User: The target is the exodeoxyribonuclease 7 small subunit from Corynebacterium nuruki, possibly one domain of it.
Target sequence: MTEPTQQQTFRPLDDLSYEQARDELVEVVKILELGQMSLDESLRYWERGEELAAYCGRYLDGASKKVEEALARRDGEGQGREQGPEQGQA
Starting binder sequence: SEEIFEKIKEKIRYAKSNPNPSFRAAVYAAFYLYAKYGSPNGASEAEEILELLSEDEEDEELKEFLKRMLRKIRKIIYN

Co-folded model of the target and the binder:
Amino acid sequence: MTEPTQQQTFRPLDDLSYEQARDELVEVVKILELGQMSLDESLRYWERGEELAAYCGRYLDGASKKVEEALARRDGEGQGREQGPEQGQA
Amino acid sequence: SEEIFEKIKEKIRYAKSNPNPSFRAAVYAAFYLYAKYGSPNGASEAEEILELLSEDEEDEELKEFLKRMLRKIRKIIYN
């Protein structure tokens, strides 16, 4: 079923990988470029785009911090099995 | 990227002539996101363009939307 994404509940940012957030941001921009939505929908998509872009920026900053924390943890615990929504490593 | 940015600026020209504020809003929102996150110098150029768009915009709700975009872009430039 091909359905235009007009009024949608966006996925929580914490559930998205960096790559997924980037892909969604590209989609948000493409949908906005079509100009086939109400002003309210444009505002909602714009706000989502802002959230995705901020998330991507925080993700990159957090990845640097998490690398530092992982190195400190490796001295005490050492773990690379359970990765959160860090910089995409695959 | 710079080539894509030039294309979106051309779309701004077409959007300005469109009488439908919903169409204009959507294209302006796409421009904002592209300029802010898709181009190294986009934020500075977007500030200039968004200011002119805001001054020219007749629809009050869209004008407020543009001013909101301006505030967010200025945070990036002046941090």
The structures and binding outcomes discussed here are all computed, not measured. The first candidate carries Lys11Gln on the binder's helix 1, plus Ala30Arg and Tyr32Glu on helix 2. Lys11 only grazes target Glu33, Ala30 packs against Leu32 and Glu33, and Tyr32 packs on Trp46 and Glu50 while hydrogen-bonding to Glu50. Categorise the trio: affinity-enhancing, affinity-reducing or affinity-neutral?

Expert: Affinity-reducing, by prediction, so the starting design remains the working design. No reliable placement emerges for the candidate, so there are no new contacts to read. One likely factor is Tyr32Glu, which swaps an aromatic ring beside Trp46 for a negative charge near the target's own Glu50. The three substitutions came together, though, so the blame can't be divided.

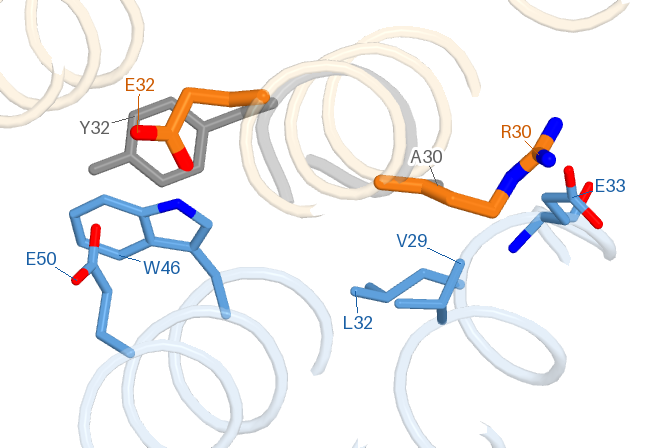
Ala30Arg and Tyr32Glu near target residues Leu32, Glu33, Trp46 and Glu50, with the old side chains gray, the new ones orange and the target blue. The close-ups each come from a single predicted structure, whose polar contacts are dashed; the text counts only contacts that most of the models share.

User: Next is Met69Ile, on helix 4. Met69 packs against target Trp46. Does the Met69Ile candidate represent an improvement in binding?

Expert: No, a regression, and a large one in the predictions; Met69 stays. The interface is no longer placed with confidence. Isoleucine is just as greasy, so lost hydrophobicity is a poor explanation. The likelier problem is shape: a branched, stiffer side chain may suit the surface of Trp46 less well than flexible methionine.

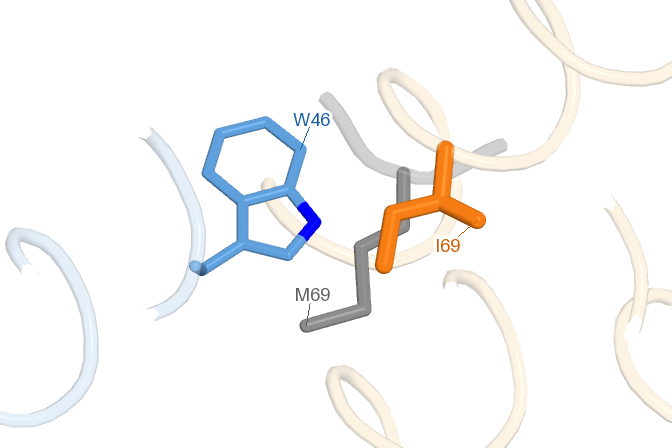
Met69Ile beside target Trp46.

User: Now Ala30Trp and Tyr37Leu, both on helix 2. Ala30 packs on Leu32 and Glu33, and Tyr37 packs on target Ala53. Would this candidate be preferred over the working design for engaging the target?

Expert: Yes, it is predicted to bind better, and it becomes the working design. Trp30 keeps Leu32 and Glu33 and adds Val29, while Leu37 turns to Leu25. Elsewhere, Lys11 gains a hydrogen bond to the backbone of Glu33, Ala25 packs on Leu39, and the backbone of Ala26 hydrogen-bonds to Ser42. A large aromatic side chain plausibly covers more of this greasy patch than alanine can, but the pair was tested together, so neither substitution earns the credit alone.

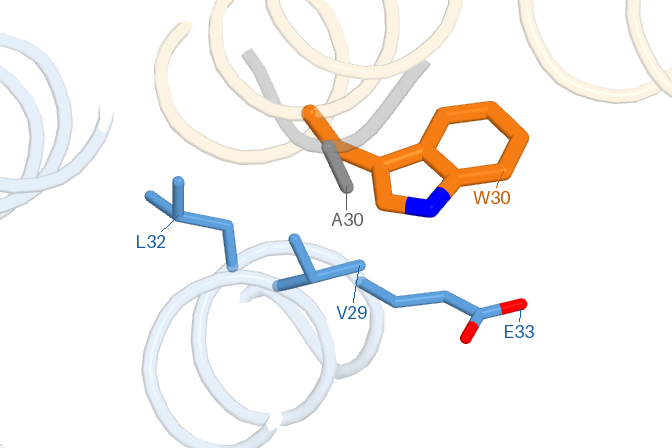
Ala30Trp with target residues Val29, Leu32 and Glu33.

User: The next candidate has Ala29Glu on helix 2 and Phe65Tyr on helix 4. Ala29 packs between target Leu32 and Trp46; Phe65 packs on Ser42, Leu43 and Trp46. If these were the only differences from the working design, would binding remain the same?

Expert: No, it would decrease sharply, according to the predictions, and the working design is unchanged. The binder settles in a different pose, where Glu29 forms a salt bridge with target Arg22 and Tyr65 has no lasting contact. Putting a charge where alanine met two hydrophobic residues probably disfavors the original pose, though the two effects can't be separated here.

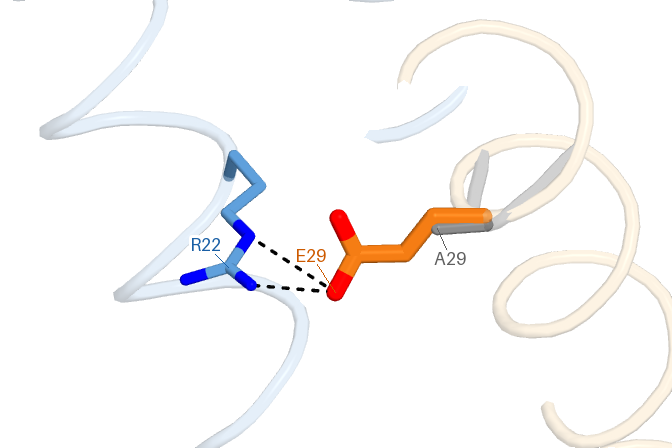
Ala29Glu near target Arg22.

User: Then Ser22Asp and Gly38Tyr on helix 2, with Glu61Lys on helix 4. Ser22 packs on Ser38 and hydrogen-bonds to the backbone of Leu39, Gly38 has no steady contact, and Glu61 packs on Leu39. Is this candidate worse at binding than the working design?

Expert: No, it's better, as predicted, and all three substitutions are carried forward. Asp22 keeps both of serine's interactions, and Tyr38 still touches nothing steadily. Lys61 holds Leu39 and adds a salt bridge to target Asp40. Lys11 also gains a salt bridge with Glu33, although the backbone hydrogen bond from Ala26 to Ser42 disappears. Reversing the charge at 61 to oppose Asp40 is a sensible explanation, but not an isolated one.

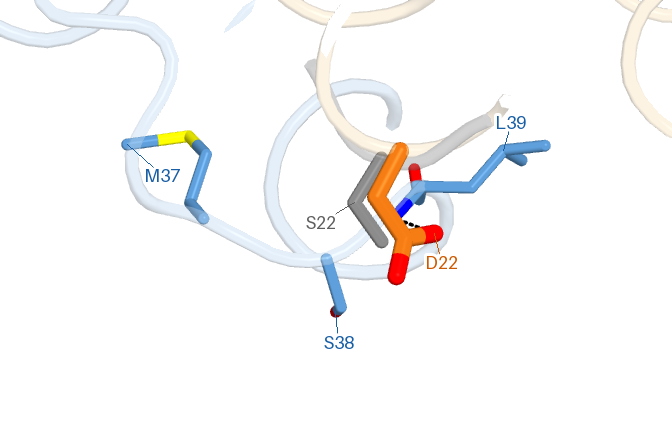
Ser22Asp near target residues Met37, Ser38 and Leu39.

User: Categorise the next combination: Lys11Val on helix 1 with Ala25Asn and Leu33Met on helix 2. Lys11 hydrogen-bonds to the backbone of Glu33 and forms a salt bridge with it, Ala25 packs on Leu39, and Leu33 packs on Trp46 and Gly49.

Expert: Affinity-reducing, by a wide margin in the predictions, so none of it is kept. No dependable pose remains. Valine cannot supply lysine's charge opposite Glu33, which may contribute, but nothing here separates that from the changes at 25 and 33.

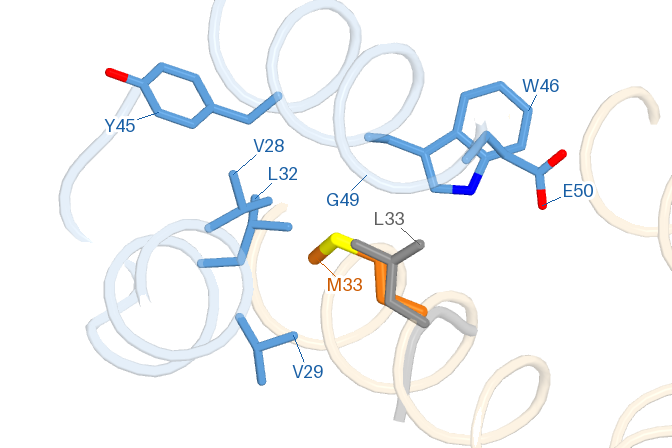
Leu33Met near target residues Val29, Trp46 and Gly49.

User: Ala29Val comes alone. Ala29 still packs on target Leu32 and Trp46. Does it represent an improvement in binding?

Expert: No, it is predicted to be a severe regression, and Ala29 stays. The binder loses its confident placement. Valine is hydrophobic too, so polarity isn't the issue; its extra bulk probably is, which suggests little spare room between helix 2 and the target here.

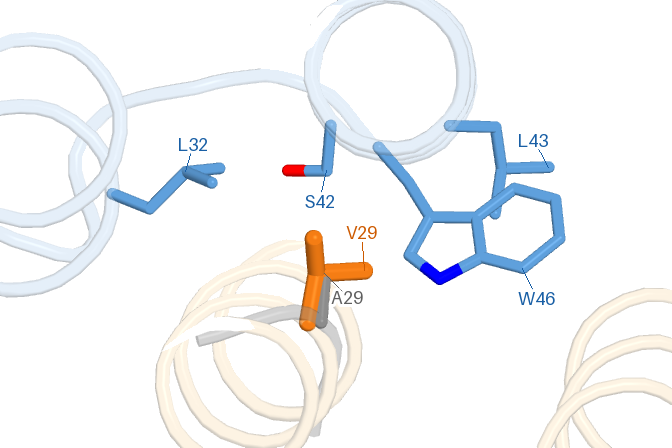
Ala29Val near target residues Leu32 and Trp46.

User: Next, Asp22Asn and Trp30Ala on helix 2, with Lys61Glu on helix 4. Asp22 packs on Ser38 and hydrogen-bonds to the backbone of Leu39; Trp30 covers Val29, Leu32 and Glu33; Lys61 packs on Leu39 and pairs with Asp40. Would this candidate be preferred?

Expert: No, the working design is predicted to bind far better, and it stands. Asn22 keeps the same contacts as aspartate. Ala30 loses Val29, Glu61 loses the salt bridge to Asp40, and Lys11 loses its hydrogen bond to the backbone of Glu33, while Ala26 gains packing on Leu32. Less hydrophobic cover at 30 and a negative charge facing Asp40 are both plausible causes, in unknown proportion.

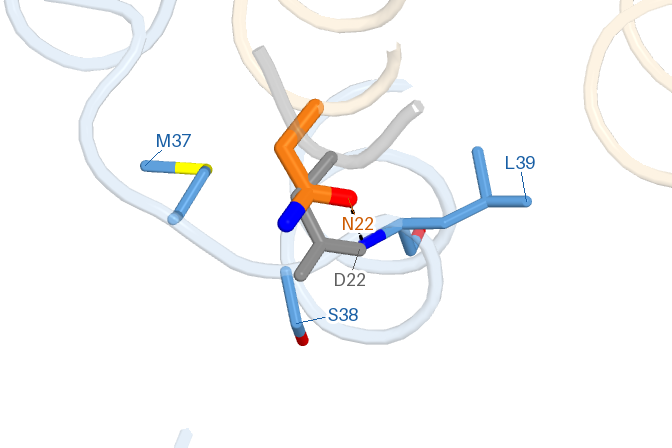
Asp22Asn near target residues Ser38 and Leu39.

User: If Lys36Val, on helix 2, were the only difference from the working design, would binding remain the same? Lys36 forms a salt bridge with target Glu50.

Expert: No, it would decrease, in the predictions, so Lys36 is retained. Val36 merely brushes Ala53, and Tyr32 loses its hydrogen bond to Glu50. The likely reason is that valine has no charge to offer Glu50.

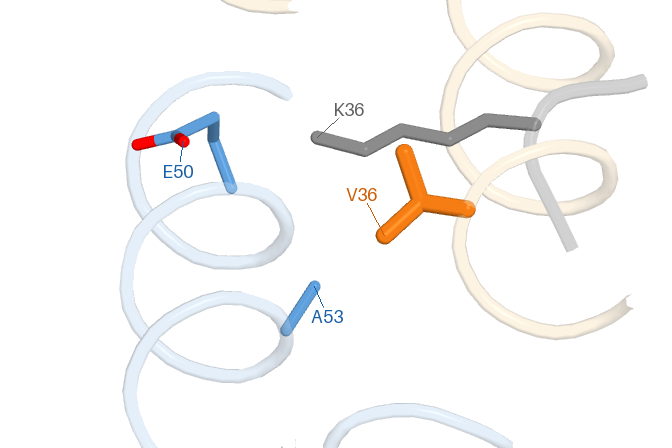
Lys36Val near target residues Glu50 and Ala53.

User: Ala26Asn is also on helix 2, where Ala26 packs on target Gly35. Is this candidate worse at binding than the working design?

Expert: No, it's predicted to be better, and Asn26 joins the working design. Asn26 keeps Gly35, adds packing on Met37, and hydrogen-bonds to Met37's backbone. Other contacts shift: Leu33 reaches Glu50, Phe65 trades Trp46 for Leu39, and Ile73 packs on Trp46, while Tyr32's hydrogen bond to Glu50 and Arg68's salt bridge with Glu47 are lost. A polar side chain able to bond with exposed loop backbone probably outweighs those losses.

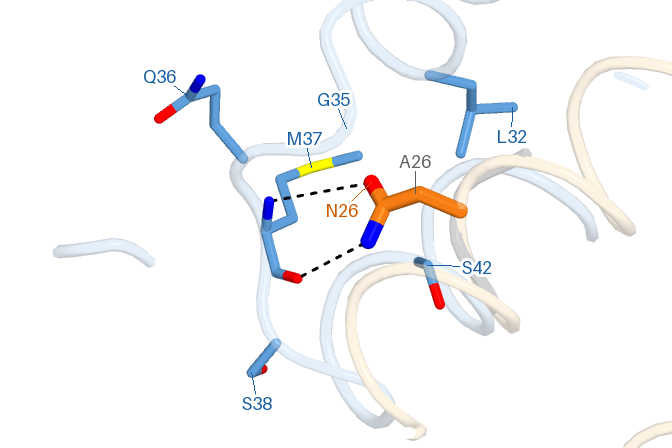
Ala26Asn near target residues Gly35 and Met37.

User: Categorise Arg68Lys, on helix 4. In the working design Arg68 makes only slight contact with Leu43 and Glu47.

Expert: Affinity-neutral, by prediction, so arginine stays in the working design. Lys68 has just a light touch on Leu43. The positive charge is preserved and little contact was at stake, which fits the lack of change.

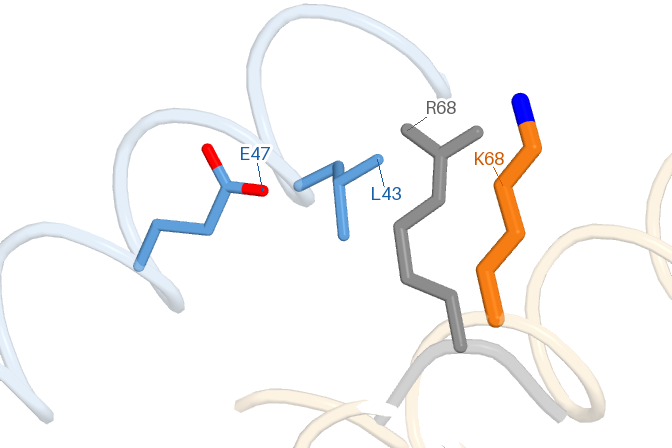
Arg68Lys near target residues Leu43 and Glu47.

User: Lys72Ala is on helix 4 as well. Lys72 packs on Trp46 and forms a salt bridge with Glu47. Does the candidate represent an improvement in binding?

Expert: Yes, a predicted improvement, and Ala72 is carried forward. Ala72 still packs on Trp46 but gives up the salt bridge. Tyr32 regains its hydrogen bond to Glu50, Phe65 returns to Trp46, and Leu33 picks up Val29; Leu33's contact with Glu50, Phe65's with Leu39 and Ile73's with Trp46 go. Perhaps the smaller side chain lets its neighbors settle better around Trp46, enough to repay the lost charge pair.

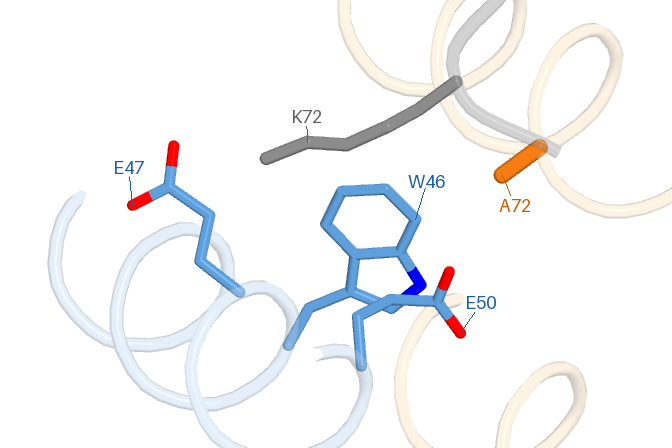
Lys72Ala near target residues Trp46 and Glu47.

User: Would Asp59Gly be preferred over the working design? Asp59 sits in a binder loop and only just meets target Leu39.

Expert: No, the working design is predicted to bind much better, and Asp59 stays. The candidate has no trustworthy pose. So slight a contact doesn't explain so large a drop. Glycine's added flexibility may unsettle the loop, but that is a guess about the binder's own fold.

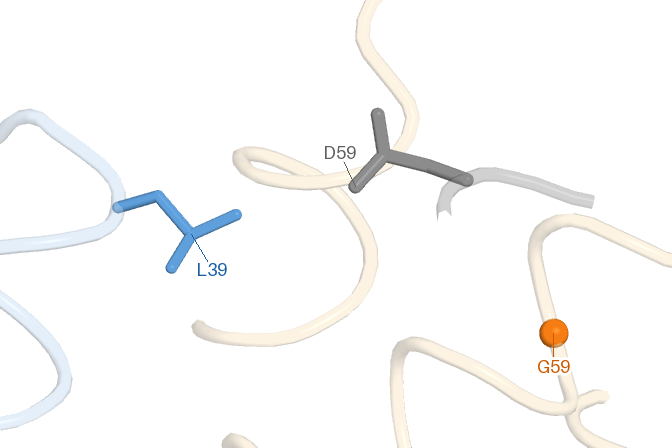
Asp59Gly near target Leu39.

User: Now Lys36Val returns on helix 2, with Arg68Lys on helix 4 and Asn79Gln at the tail. Lys36 pairs with Glu50, Arg68 packs on Trp46 and Glu47 with a salt bridge to Glu47, and Asn79 has no steady contact. If these were the only differences, would binding remain the same?

Expert: Yes, about the same, in the predictions, and the working design is left as it is. Val36 again only skims Ala53. Lys68 keeps Trp46 and the salt bridge to Glu47, and Gln79 touches nothing steadily. Lys11's hydrogen bond to Glu33's backbone and Leu33's packing on Val29 are lost. Retained charge at 68 fits a mild result, but the contacts don't explain why losing Lys36 costs less here than it did alone in an earlier background.

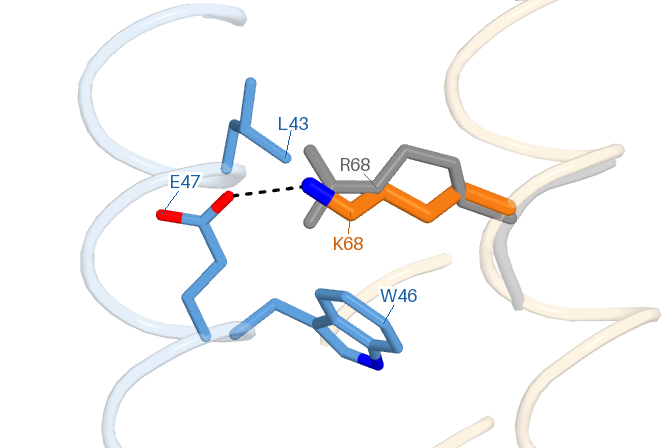
Arg68Lys near target residues Trp46 and Glu47.

User: Is the next candidate worse than the working design? It has Lys36Tyr on helix 2, with Phe65Tyr and Met69Leu on helix 4. Lys36 pairs with Glu50, Phe65 packs on Ser42, Leu43 and Trp46, and Met69 packs on Trp46.

Expert: Yes, far worse, as predicted, and nothing is carried forward. Tyr36 packs on Ala53 without the salt bridge. Tyr65 hydrogen-bonds to Ser42 and keeps Leu43 but drops Trp46, while Leu69 still packs on Trp46. Leu62 and Arg68 gain contacts with Leu39 and Leu43. The lost charge pair and weaker cover of Trp46 may both matter; the combination hides their shares.

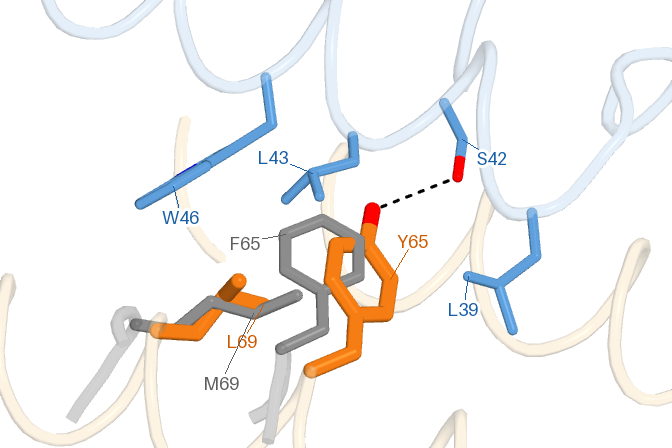
Phe65Tyr and Met69Leu near target residues Ser42, Leu43 and Trp46.

User: Categorise Ala29Met, a single substitution on helix 2, where Ala29 packs on target Leu32 and Trp46.

Expert: Affinity-reducing, and strongly so in the predictions; alanine remains. Again no firm pose survives. Methionine is flexible and hydrophobic, yet it fares no better than valine did, which again points to size as the likely obstacle.

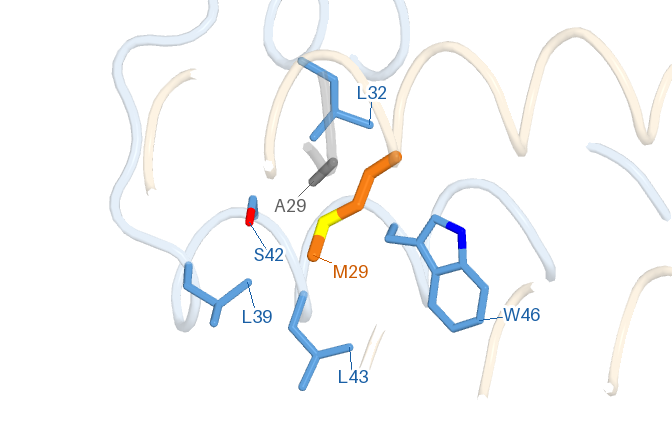
Ala29Met near target residues Leu32 and Trp46.

User: And Ala29Ile with Lys36His on helix 2, plus Ala72Arg on helix 4? Ala29 packs on Leu32 and Trp46, Lys36 pairs with Glu50, and Ala72 packs on Trp46. Does this represent an improvement?

Expert: No, a large regression, according to the predictions, and the working design holds. The binder is not placed confidently. Isoleucine's bulk at 29 is a likely contributor, given the single substitutions there, but the shares of His36 and Arg72 are unknown.

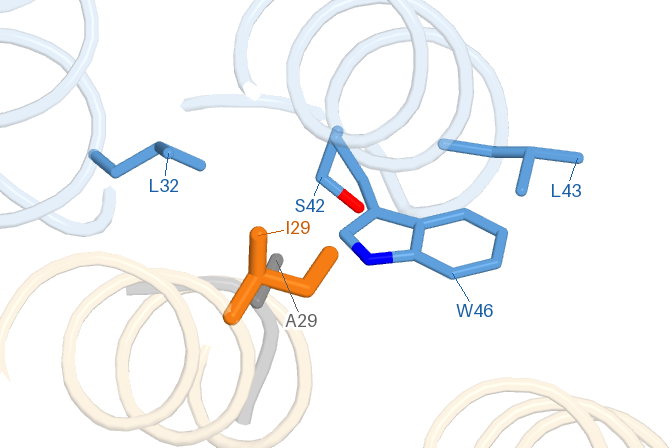
Ala29Ile near target residues Leu32 and Trp46.

User: Which design is best overall, and what does this target want from a binder?

Expert: The best is the working design as it stood after Lys72Ala, predicted to bind far better than the start.
Final binder sequence: SEEIFEKIKEKIRYAKSNPNPDFRANVYAWFYLYAKLYSPNGASEAEEILELLSEDEEDEKLKEFLKRMLRAIRKIIYN

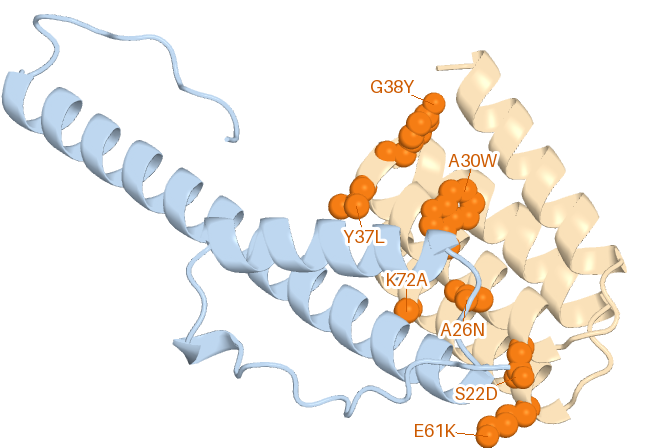
The whole final complex, with the target pale blue, the binder pale orange and the side chains that differ from the start as orange spheres.

The predictions favor a binder whose helices 2 and 4 close around target Trp46, with helix 2 also covering Leu32. Position 29 needs to stay small: valine and methionine each failed alone, and glutamate and isoleucine failed in combinations. At 30, broad hydrophobic cover looks favorable; tryptophan arrived in a winning pair, while arginine and a return to alanine sat in losing groups. Keep Met69, since isoleucine alone was costly. Phe65 is the safer choice too, though tyrosine was only tried in company.

Polar groups pay at the edges. Asn26 suits the loop backbone at Met37, and a side chain at 22 that can hydrogen-bond to Leu39's backbone is worth having. The target's acidic residues favor positive partners: Lys11 for Glu33, Lys61 for Asp40 and Lys36 for Glu50, though the evidence at 11 and 61 comes from combinations, and the penalty at 36 varied with background. At 68, arginine and lysine look interchangeable. More charge isn't always better, as alanine beat lysine at 72.

Avoid bulk at 29, negative charge facing the acidic residues, and glycine at 59, where the predicted harm is large even though the contact is slight.